Designing a minibinder against a thioredoxin-like protein

Charged side chains are well solvated by water, so a binder that covers them must offer something in return. This site on a thioredoxin-like protein from Bacillaceae posed that problem, mixing lysines, arginines and acidic residues with aromatic rings and exposed loop backbone.

Target sequence: MNLNQWFDKGMDYETYVASMTVKQDELLHIYKKLAFTKDDLLNFESLRPKNLRCIVLSADWCGDAALCVPIFQRIAEESNITLHFLLRDDNLELMDQYLTNGTSRSIPKFIFINEAGHETMVWGPRSPQWEEEITRERSALPDKSAPNYDAMSKEMYARFKTKRTSDPFVWKDVINDFKRLL

Starting 69-residue minibinder: QTLASLVARIKAMAATGSPREQRAFREELRRRYGPDNPELLELLDRLDDEDDFFGYEDDAAARRRRRRQ

Co-folded model of the target and the binder:
Amino acid sequence: MNLNQWFDKGMDYETYVASMTVKQDELLHIYKKLAFTKDDLLNFESLRPKNLRCIVLSADWCGDAALCVPIFQRIAEESNITLHFLLRDDNLELMDQYLTNGTSRSIPKFIFINEAGHETMVWGPRSPQWEEEITRERSALPDKSAPNYDAMSKEMYARFKTKRTSDPFVWKDVINDFKRLL
Amino acid sequence: QTLASLVARIKAMAATGSPREQRAFREELRRRYGPDNPELLELLDRLDDEDDFFGYEDDAAARRRRRRQ
């Protein structure tokens, strides 16, 4: 499938960020605070000659997008990659060609394309250790009918939000998973 | 609007509306009825948290139900 027309339809990063009605401050905070190691920068430099482009299926309500978009934008700046953004709910024809596990319209989805417009790599929606932590804690919640479910789930979400915005290990998991697929 | 009737409307929207329609409806309820209804605000916050972390699951479940019919 040639993806050039989907890339051309997408917003650039600045336009996407400006369009956000929720989580913009979280995205910008991560963008600003993210740090790369020397090894990270060497890996990213190796990508610069490829002149890659990336289509990002996203939405501002999605916490994983608020986490991953700023990280991938910072990677792209070091790698000579251009990201263009499509809102998932306005672009379901494309989203349904990139389902997670063949069933789920999971975002963010990063679709890397070569100069000819052919897919070279797909990443998302979550890095593996972050996915494992979320899955483990969610499965430890009581049944939704239990009297303590509301209190425990609220505490779980608060911990996840804090870690997503302030724990460098969560950010490093995204970087490391991208590097693994280079 | 009573709290019970608002909860019933939220459930009806969850069963039949698109994810965008569901989010728009929650925003409207927060604006119109939130200031006078702390229980409503807490419910809406919980639904927003579910979207934040697991929003894709509602789409998948709805698509599976439509395919099986």

All structures and binding effects here were computed, and experiments would be needed to confirm them. Each variant was made from, and compared with, the best design so far, called the reference. Mutations always refer to the binder.

1. R23K, D52S and F53L were combined. Arg23 had contacted target Trp61 and Asp89; Asp52 had paired with target Lys23 and Arg164 and hydrogen-bonded to Gly63; Phe53 had rested against target Tyr157, Phe160, Lys161 and Arg164. The modelled interface deteriorated sharply, and the binder could not be placed reliably. Losing the acid or the ring may have contributed, but the effects could not be separated.

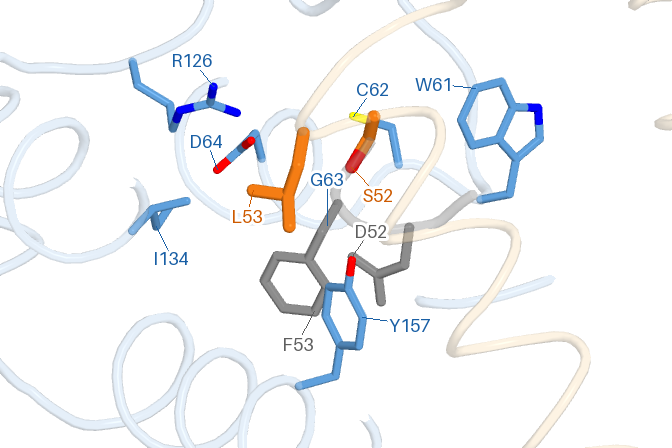
F53L and D52S near target Gly63, Arg126 and Tyr157, with old side chains gray, new ones orange and target residues blue. In every panel, a dashed line is a polar contact in that particular model; some don't hold up in repeat predictions, and the text doesn't count them.

2. R46L replaced an arginine in binder helix 3 that formed a salt bridge with target Asp150. The mutation was computed to be strongly unfavorable. No dependable binding geometry emerged, suggesting that the starting sequence relied on this bridge when nothing else was changed.

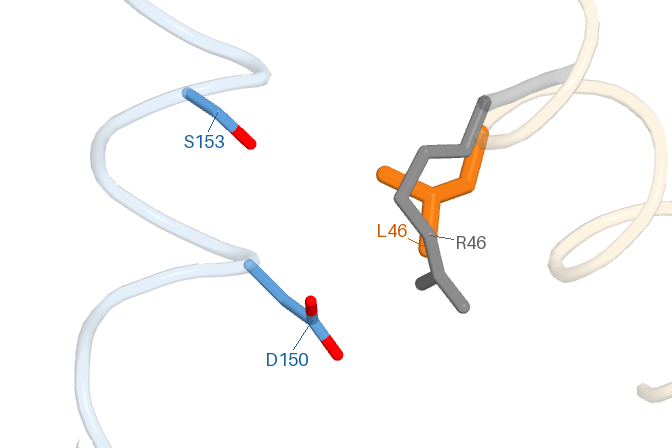
R46L overlaid on the reference pose, beside target Asp150 and Ser153.

3. P19Q, D49V and F53L altered a proline grazing target Arg88, an aspartate contacting target Tyr157 and Lys161, and the ring beside target Phe160. The modelled interface deteriorated. The binder shifted, with Gln19 meeting target Trp61, Val49 meeting Tyr157, and Leu53 meeting Met156, Tyr157 and Phe160. Positions 49 and 53 both lost target Lys161, and binder Phe54 left Tyr157, which may have loosened the seating of helix 3.

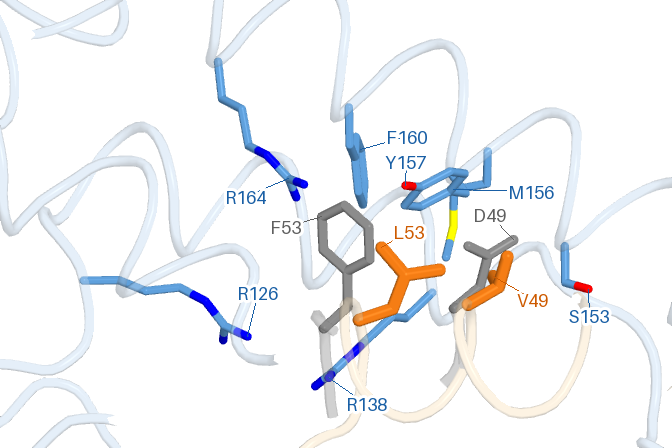
F53L and D49V with target Met156, Tyr157, Phe160 and Arg164.

4. D52E, Y56F and E57S changed the acid between target Lys23 and Arg164, a loop tyrosine against target Ser104 and Ser106, and a glutamate paired with target Arg138. This variant was computed to be unfavorable. Glu52 kept both salt bridges but lacked the hydrogen bonds to target Gly63, Phe56 moved to target Trp61, and Ser57 gave up Arg138. The lost polar contacts plausibly outweighed the new packing.

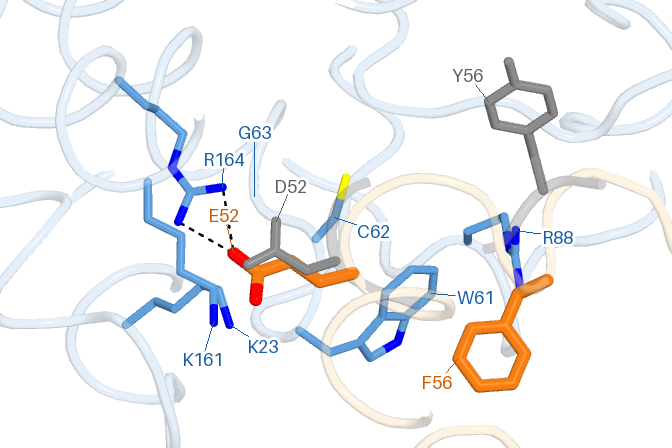
D52E and Y56F with target Lys23, Trp61, Gly63, Arg88 and Arg164.

5. D52Y put an aromatic ring in place of the carboxylate that engaged target Lys23, Arg164 and Gly63. The modelled interface deteriorated severely, leaving the binder's position uncertain. A bulky, neutral side chain was probably a poor match for two positive charges.

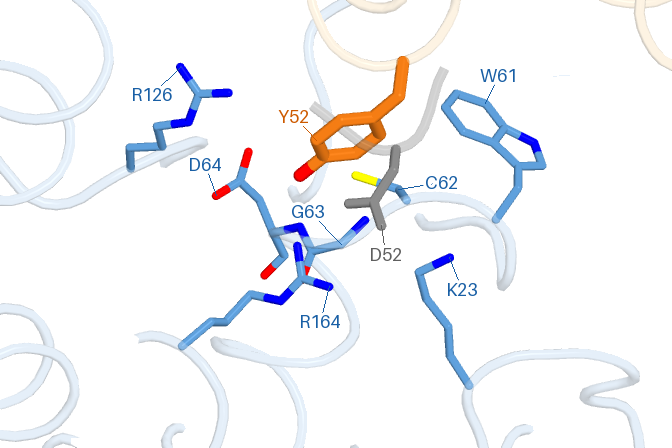
D52Y overlaid on the reference pose, near target Lys23, Gly63 and Arg164.

6. E42A trimmed a helix 3 glutamate that had no persistent partner on the target. The modelled interface was essentially unchanged, and the reference was retained. Alanine found no partner either, as expected outside the binding surface.

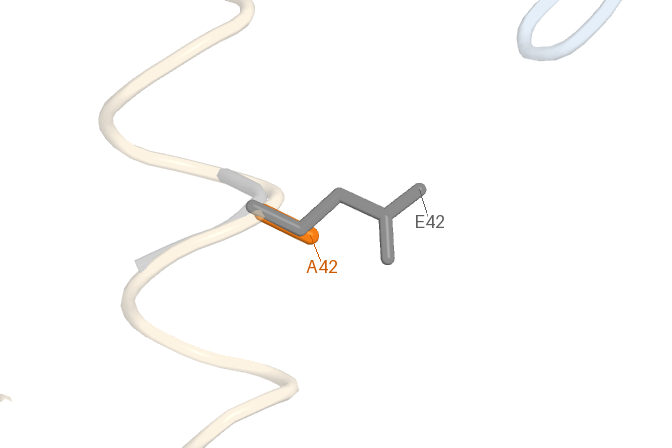
E42A, with no target residue near enough to draw.

7. R23E, R46G and R63M removed three arginines, which had respectively contacted target Trp61 and Asp89, Asp150, and Thr103 and Arg105. The combination was computed to be highly unfavorable and gave no trustworthy complex. An acid facing target Asp89 and a helix-weakening glycine were both possible causes.

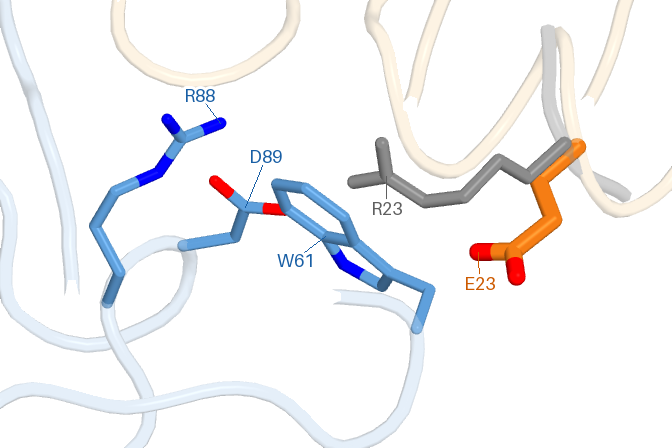
R23E superimposed on the reference pose, with target Trp61, Arg88 and Asp89.

8. R46Y, E50L and D52R replaced the partner of target Asp150, a glutamate brushing target Lys144 and Tyr157, and the acid bridging target Lys23 and Arg164. The modelled interface deteriorated greatly, with no reliable placement. Arg52 would have faced like charges, a likely liability, although it was not tested alone.

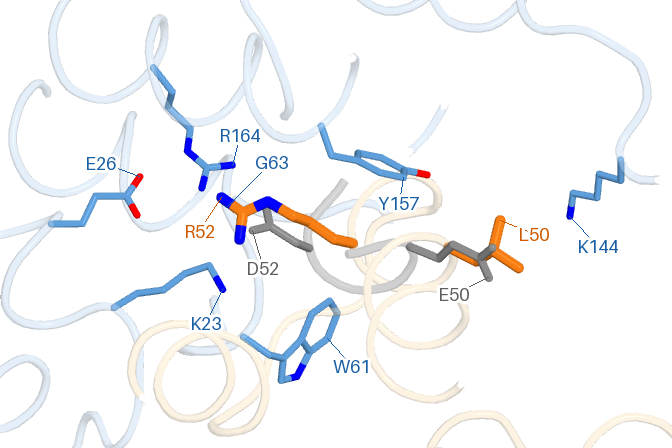
D52R and E50L overlaid on the reference pose, near target Lys23, Lys144, Tyr157 and Arg164.

9. L44I, R46L and D52E changed a leucine without lasting target contacts, the arginine paired with target Asp150, and the aspartate between target Lys23 and Arg164. The result was computed to be about neutral, so the starting design remained the reference. Leu46 lay against target Asp150 and Tyr157, while Glu52 preserved both salt bridges and the backbone hydrogen bond to target Gly63. The contrast with variant 2 suggested that the cost of R46L depended on the accompanying residues.

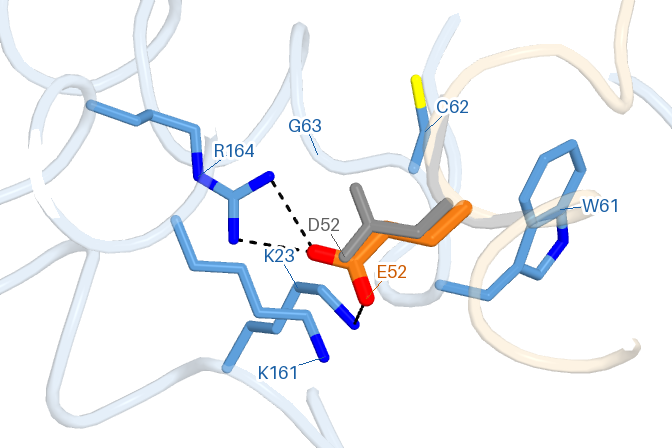
D52E with target Lys23, Gly63, Lys161 and Arg164.

10. E27K, D51E and Y56F affected a helix 2 glutamate with no stable target contact, an aspartate skimming target Trp61, and the tyrosine against target Ser104 and Ser106. The modelled interface deteriorated steeply, and no arrangement was predicted with confidence. The original contacts did not explain so large an effect.

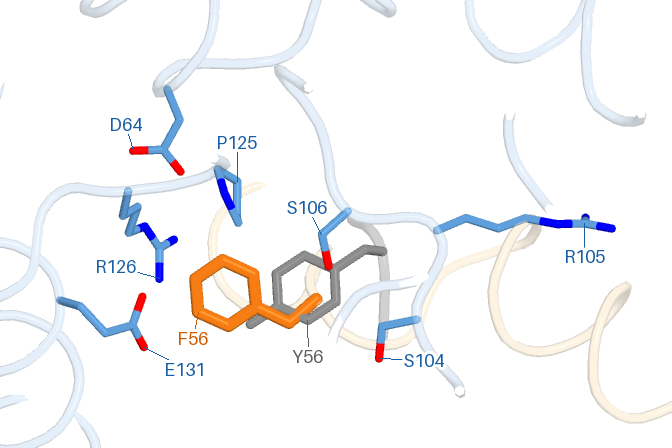
Y56F superimposed on the reference pose, beside target Ser104, Arg105 and Ser106.

11. P19I, R46L and Y56G replaced the helix 2 proline near target Arg88, the arginine paired with target Asp150, and the tyrosine against target Ser104 and Ser106. The modelled interface improved, and this variant became the reference. Ile19 packed against target Trp61, Leu46 met target Asp150 and Tyr157, and Gly56 formed a backbone hydrogen bond with target Arg105, although binder Arg23 lost its bridge to Asp89. Added nonpolar contact and a more pliable loop may both have helped.

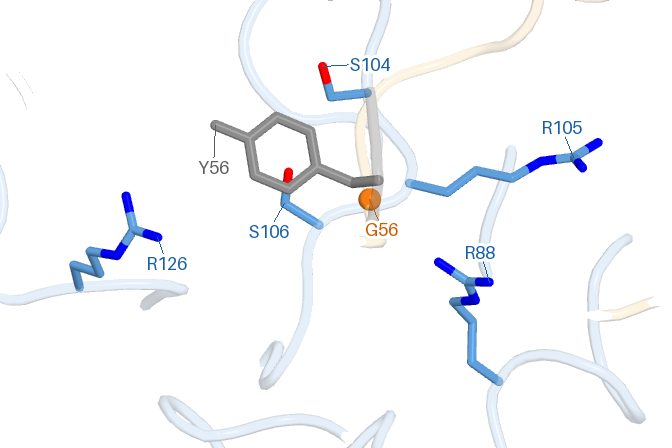
Y56G with target Arg88, Ser104, Arg105, Ser106 and Arg126.

12. D49L removed the helix 3 aspartate that touched target Tyr157 and paired with Lys161. It was computed to be strongly unfavorable. Leu49 retained the Tyr157 contact but could not form a salt bridge. Leaving Lys161 without this counter-charge was the likely cost, despite a new bridge between binder Arg23 and target Asp60.

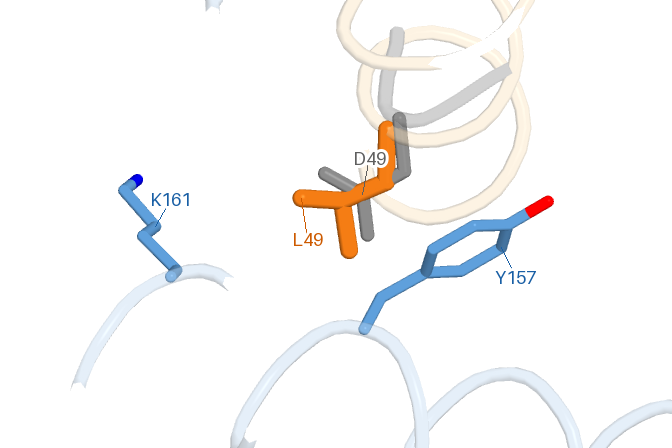
D49L beside target Tyr157 and Lys161.

13. S18T, D49L and D52E changed a loop serine with no regular target partner, the aspartate paired with target Lys161, and the aspartate paired with target Lys23 and Arg164. Together they were computed to be favorable, and all were carried forward. Leu49 lay on target Tyr157, while Glu52 reached Lys161 as well as Lys23 and Arg164. The longer acid apparently replaced the bridge lost in variant 12. New contacts from binder Thr18, Ile19 and Arg20 to target Asp89 may also have contributed.

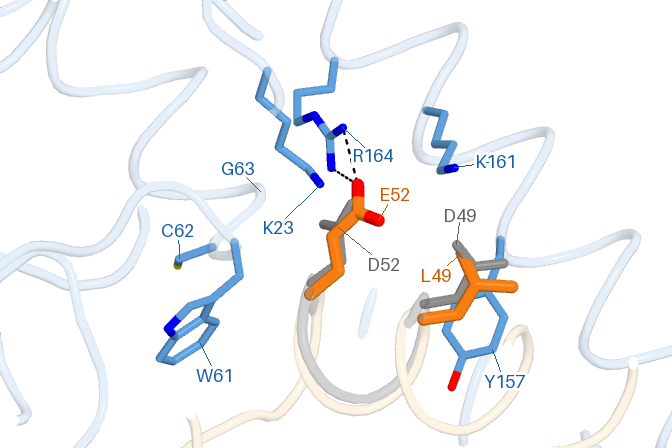
D52E and D49L with target Lys23, Tyr157, Lys161 and Arg164.

14. D59E lengthened a helix 4 acid that, in the reference, bridged target Arg88 and Arg105. The modelled interface improved, making this the new reference. Glu59 kept both bridges and added a backbone hydrogen bond to target Thr103, while binder Asp58 gained hydrogen bonds to Thr103 and Ser104. The extra methylene probably let the backbone settle against the target loop without breaking the charge pairs.

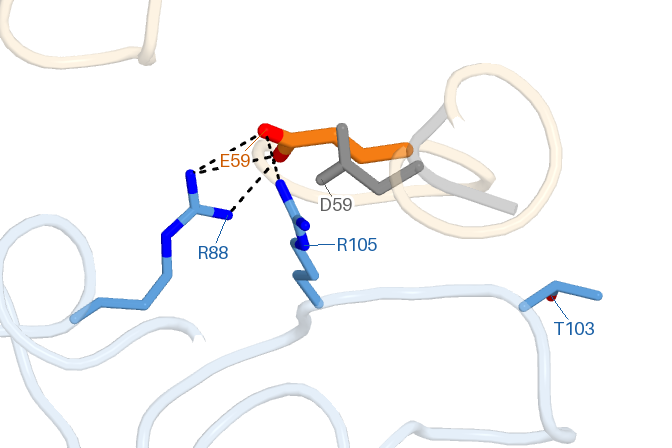
D59E with target Arg88, Thr103 and Arg105.

15. R64W replaced a helix 4 arginine that hydrogen-bonded to the backbone of target Gly102. This mutation was computed to be unfavorable. Trp64 made no lasting contact, and binder Asp58 and Glu59 lost their hydrogen bonds to the target loop. Arg64 may therefore have held the neighboring segment in place.

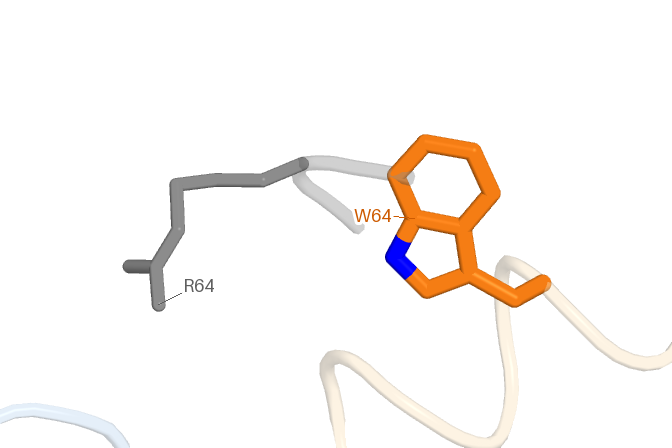
R64W, with the old binder overlaid on the new pose and no target residue near enough to draw.

16. I19N, L46H and E50F were introduced together. Ile19 had contacted target Trp61, Arg88 and Asp89; Leu46 had rested on target Asp150 and Lys154; Glu50 had only brushed target Lys144 and Tyr157. The modelled interface deteriorated sharply. His46 hydrogen-bonded to target Ser153, but Asn19 and Phe50 made only glancing contacts, and binder Thr18 and Arg20 lost contacts with Asp89. Weaker packing around position 19 was one plausible cause.

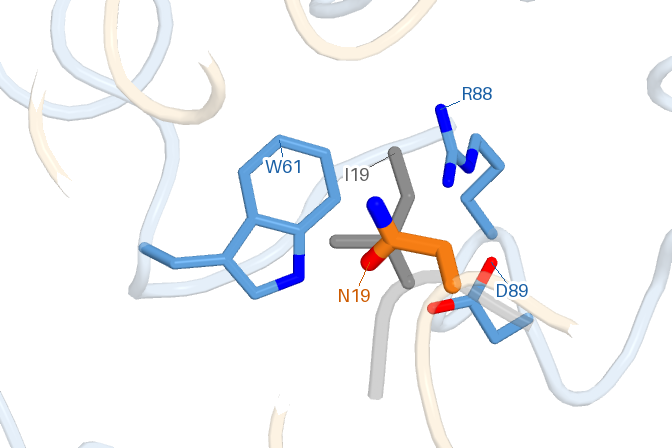
I19N with target Trp61, Arg88 and Asp89.

17. G56Y restored the original tyrosine where glycine formed a backbone hydrogen bond with target Arg105. The reversion was computed to be highly unfavorable. Tyr56 touched target Trp61, Arg105, Ser106 and Ile107 and hydrogen-bonded to Ile107, but the Arg105 backbone bond disappeared, as did contacts from binder Thr18 and Ile19 to target Asp89. Accommodating the ring seemed to cost more across the interface than it gained locally.

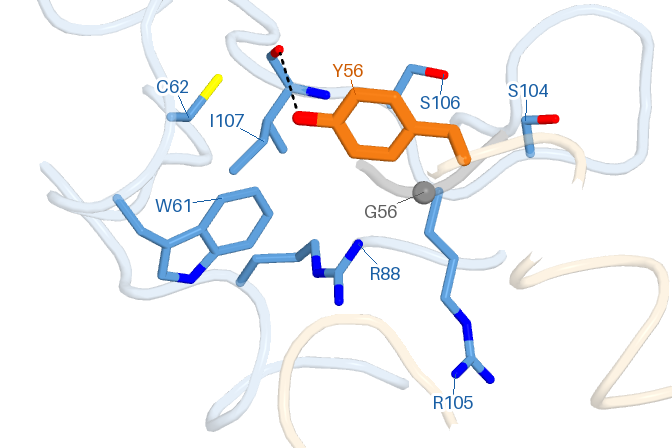
G56Y with target Trp61, Arg105, Ser106 and Ile107.

The best design was variant 14, carrying S18T, P19I, R46L, D49L, D52E, Y56G and D59E. Its modelled interface was greatly improved over the start and was predicted with confidence.

Final sequence: QTLASLVARIKAMAATGTIREQRAFREELRRRYGPDNPELLELLDLLDLEDEFFGGEDEAAARRRRRRQ

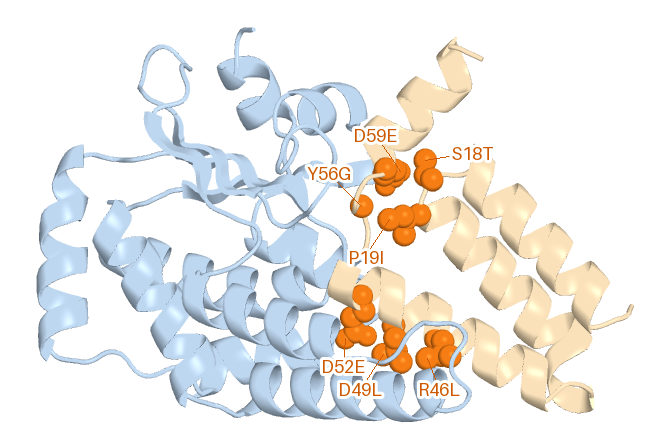
The final complex, with the target pale blue, the binder pale orange and side chains differing from the start as orange spheres.

Overall, the predictions favored long acidic side chains facing the target's basic clusters: binder Glu52 against Lys23, Lys161 and Arg164, and binder Glu59 against Arg88 and Arg105. The best design also retained Phe53 and Phe54 around target Tyr157, Glu57 opposite target Arg138, and Arg20 opposite target Asp90, although none was tested alone. Along the target loop from Gly102 to Arg105, the models preferred hydrogen bonds to backbone, supported by glycine at binder position 56 and arginine at 64. Nonpolar Ile19 against target Trp61, Leu46 against Asp150 and Lys154, and Leu49 against Tyr157 were favored as parts of combinations. The predictions disfavored variants lacking an acid at 52, aromatic rings at 56 or 64, and removal of the salt bridges at 46 or 49 without supporting changes.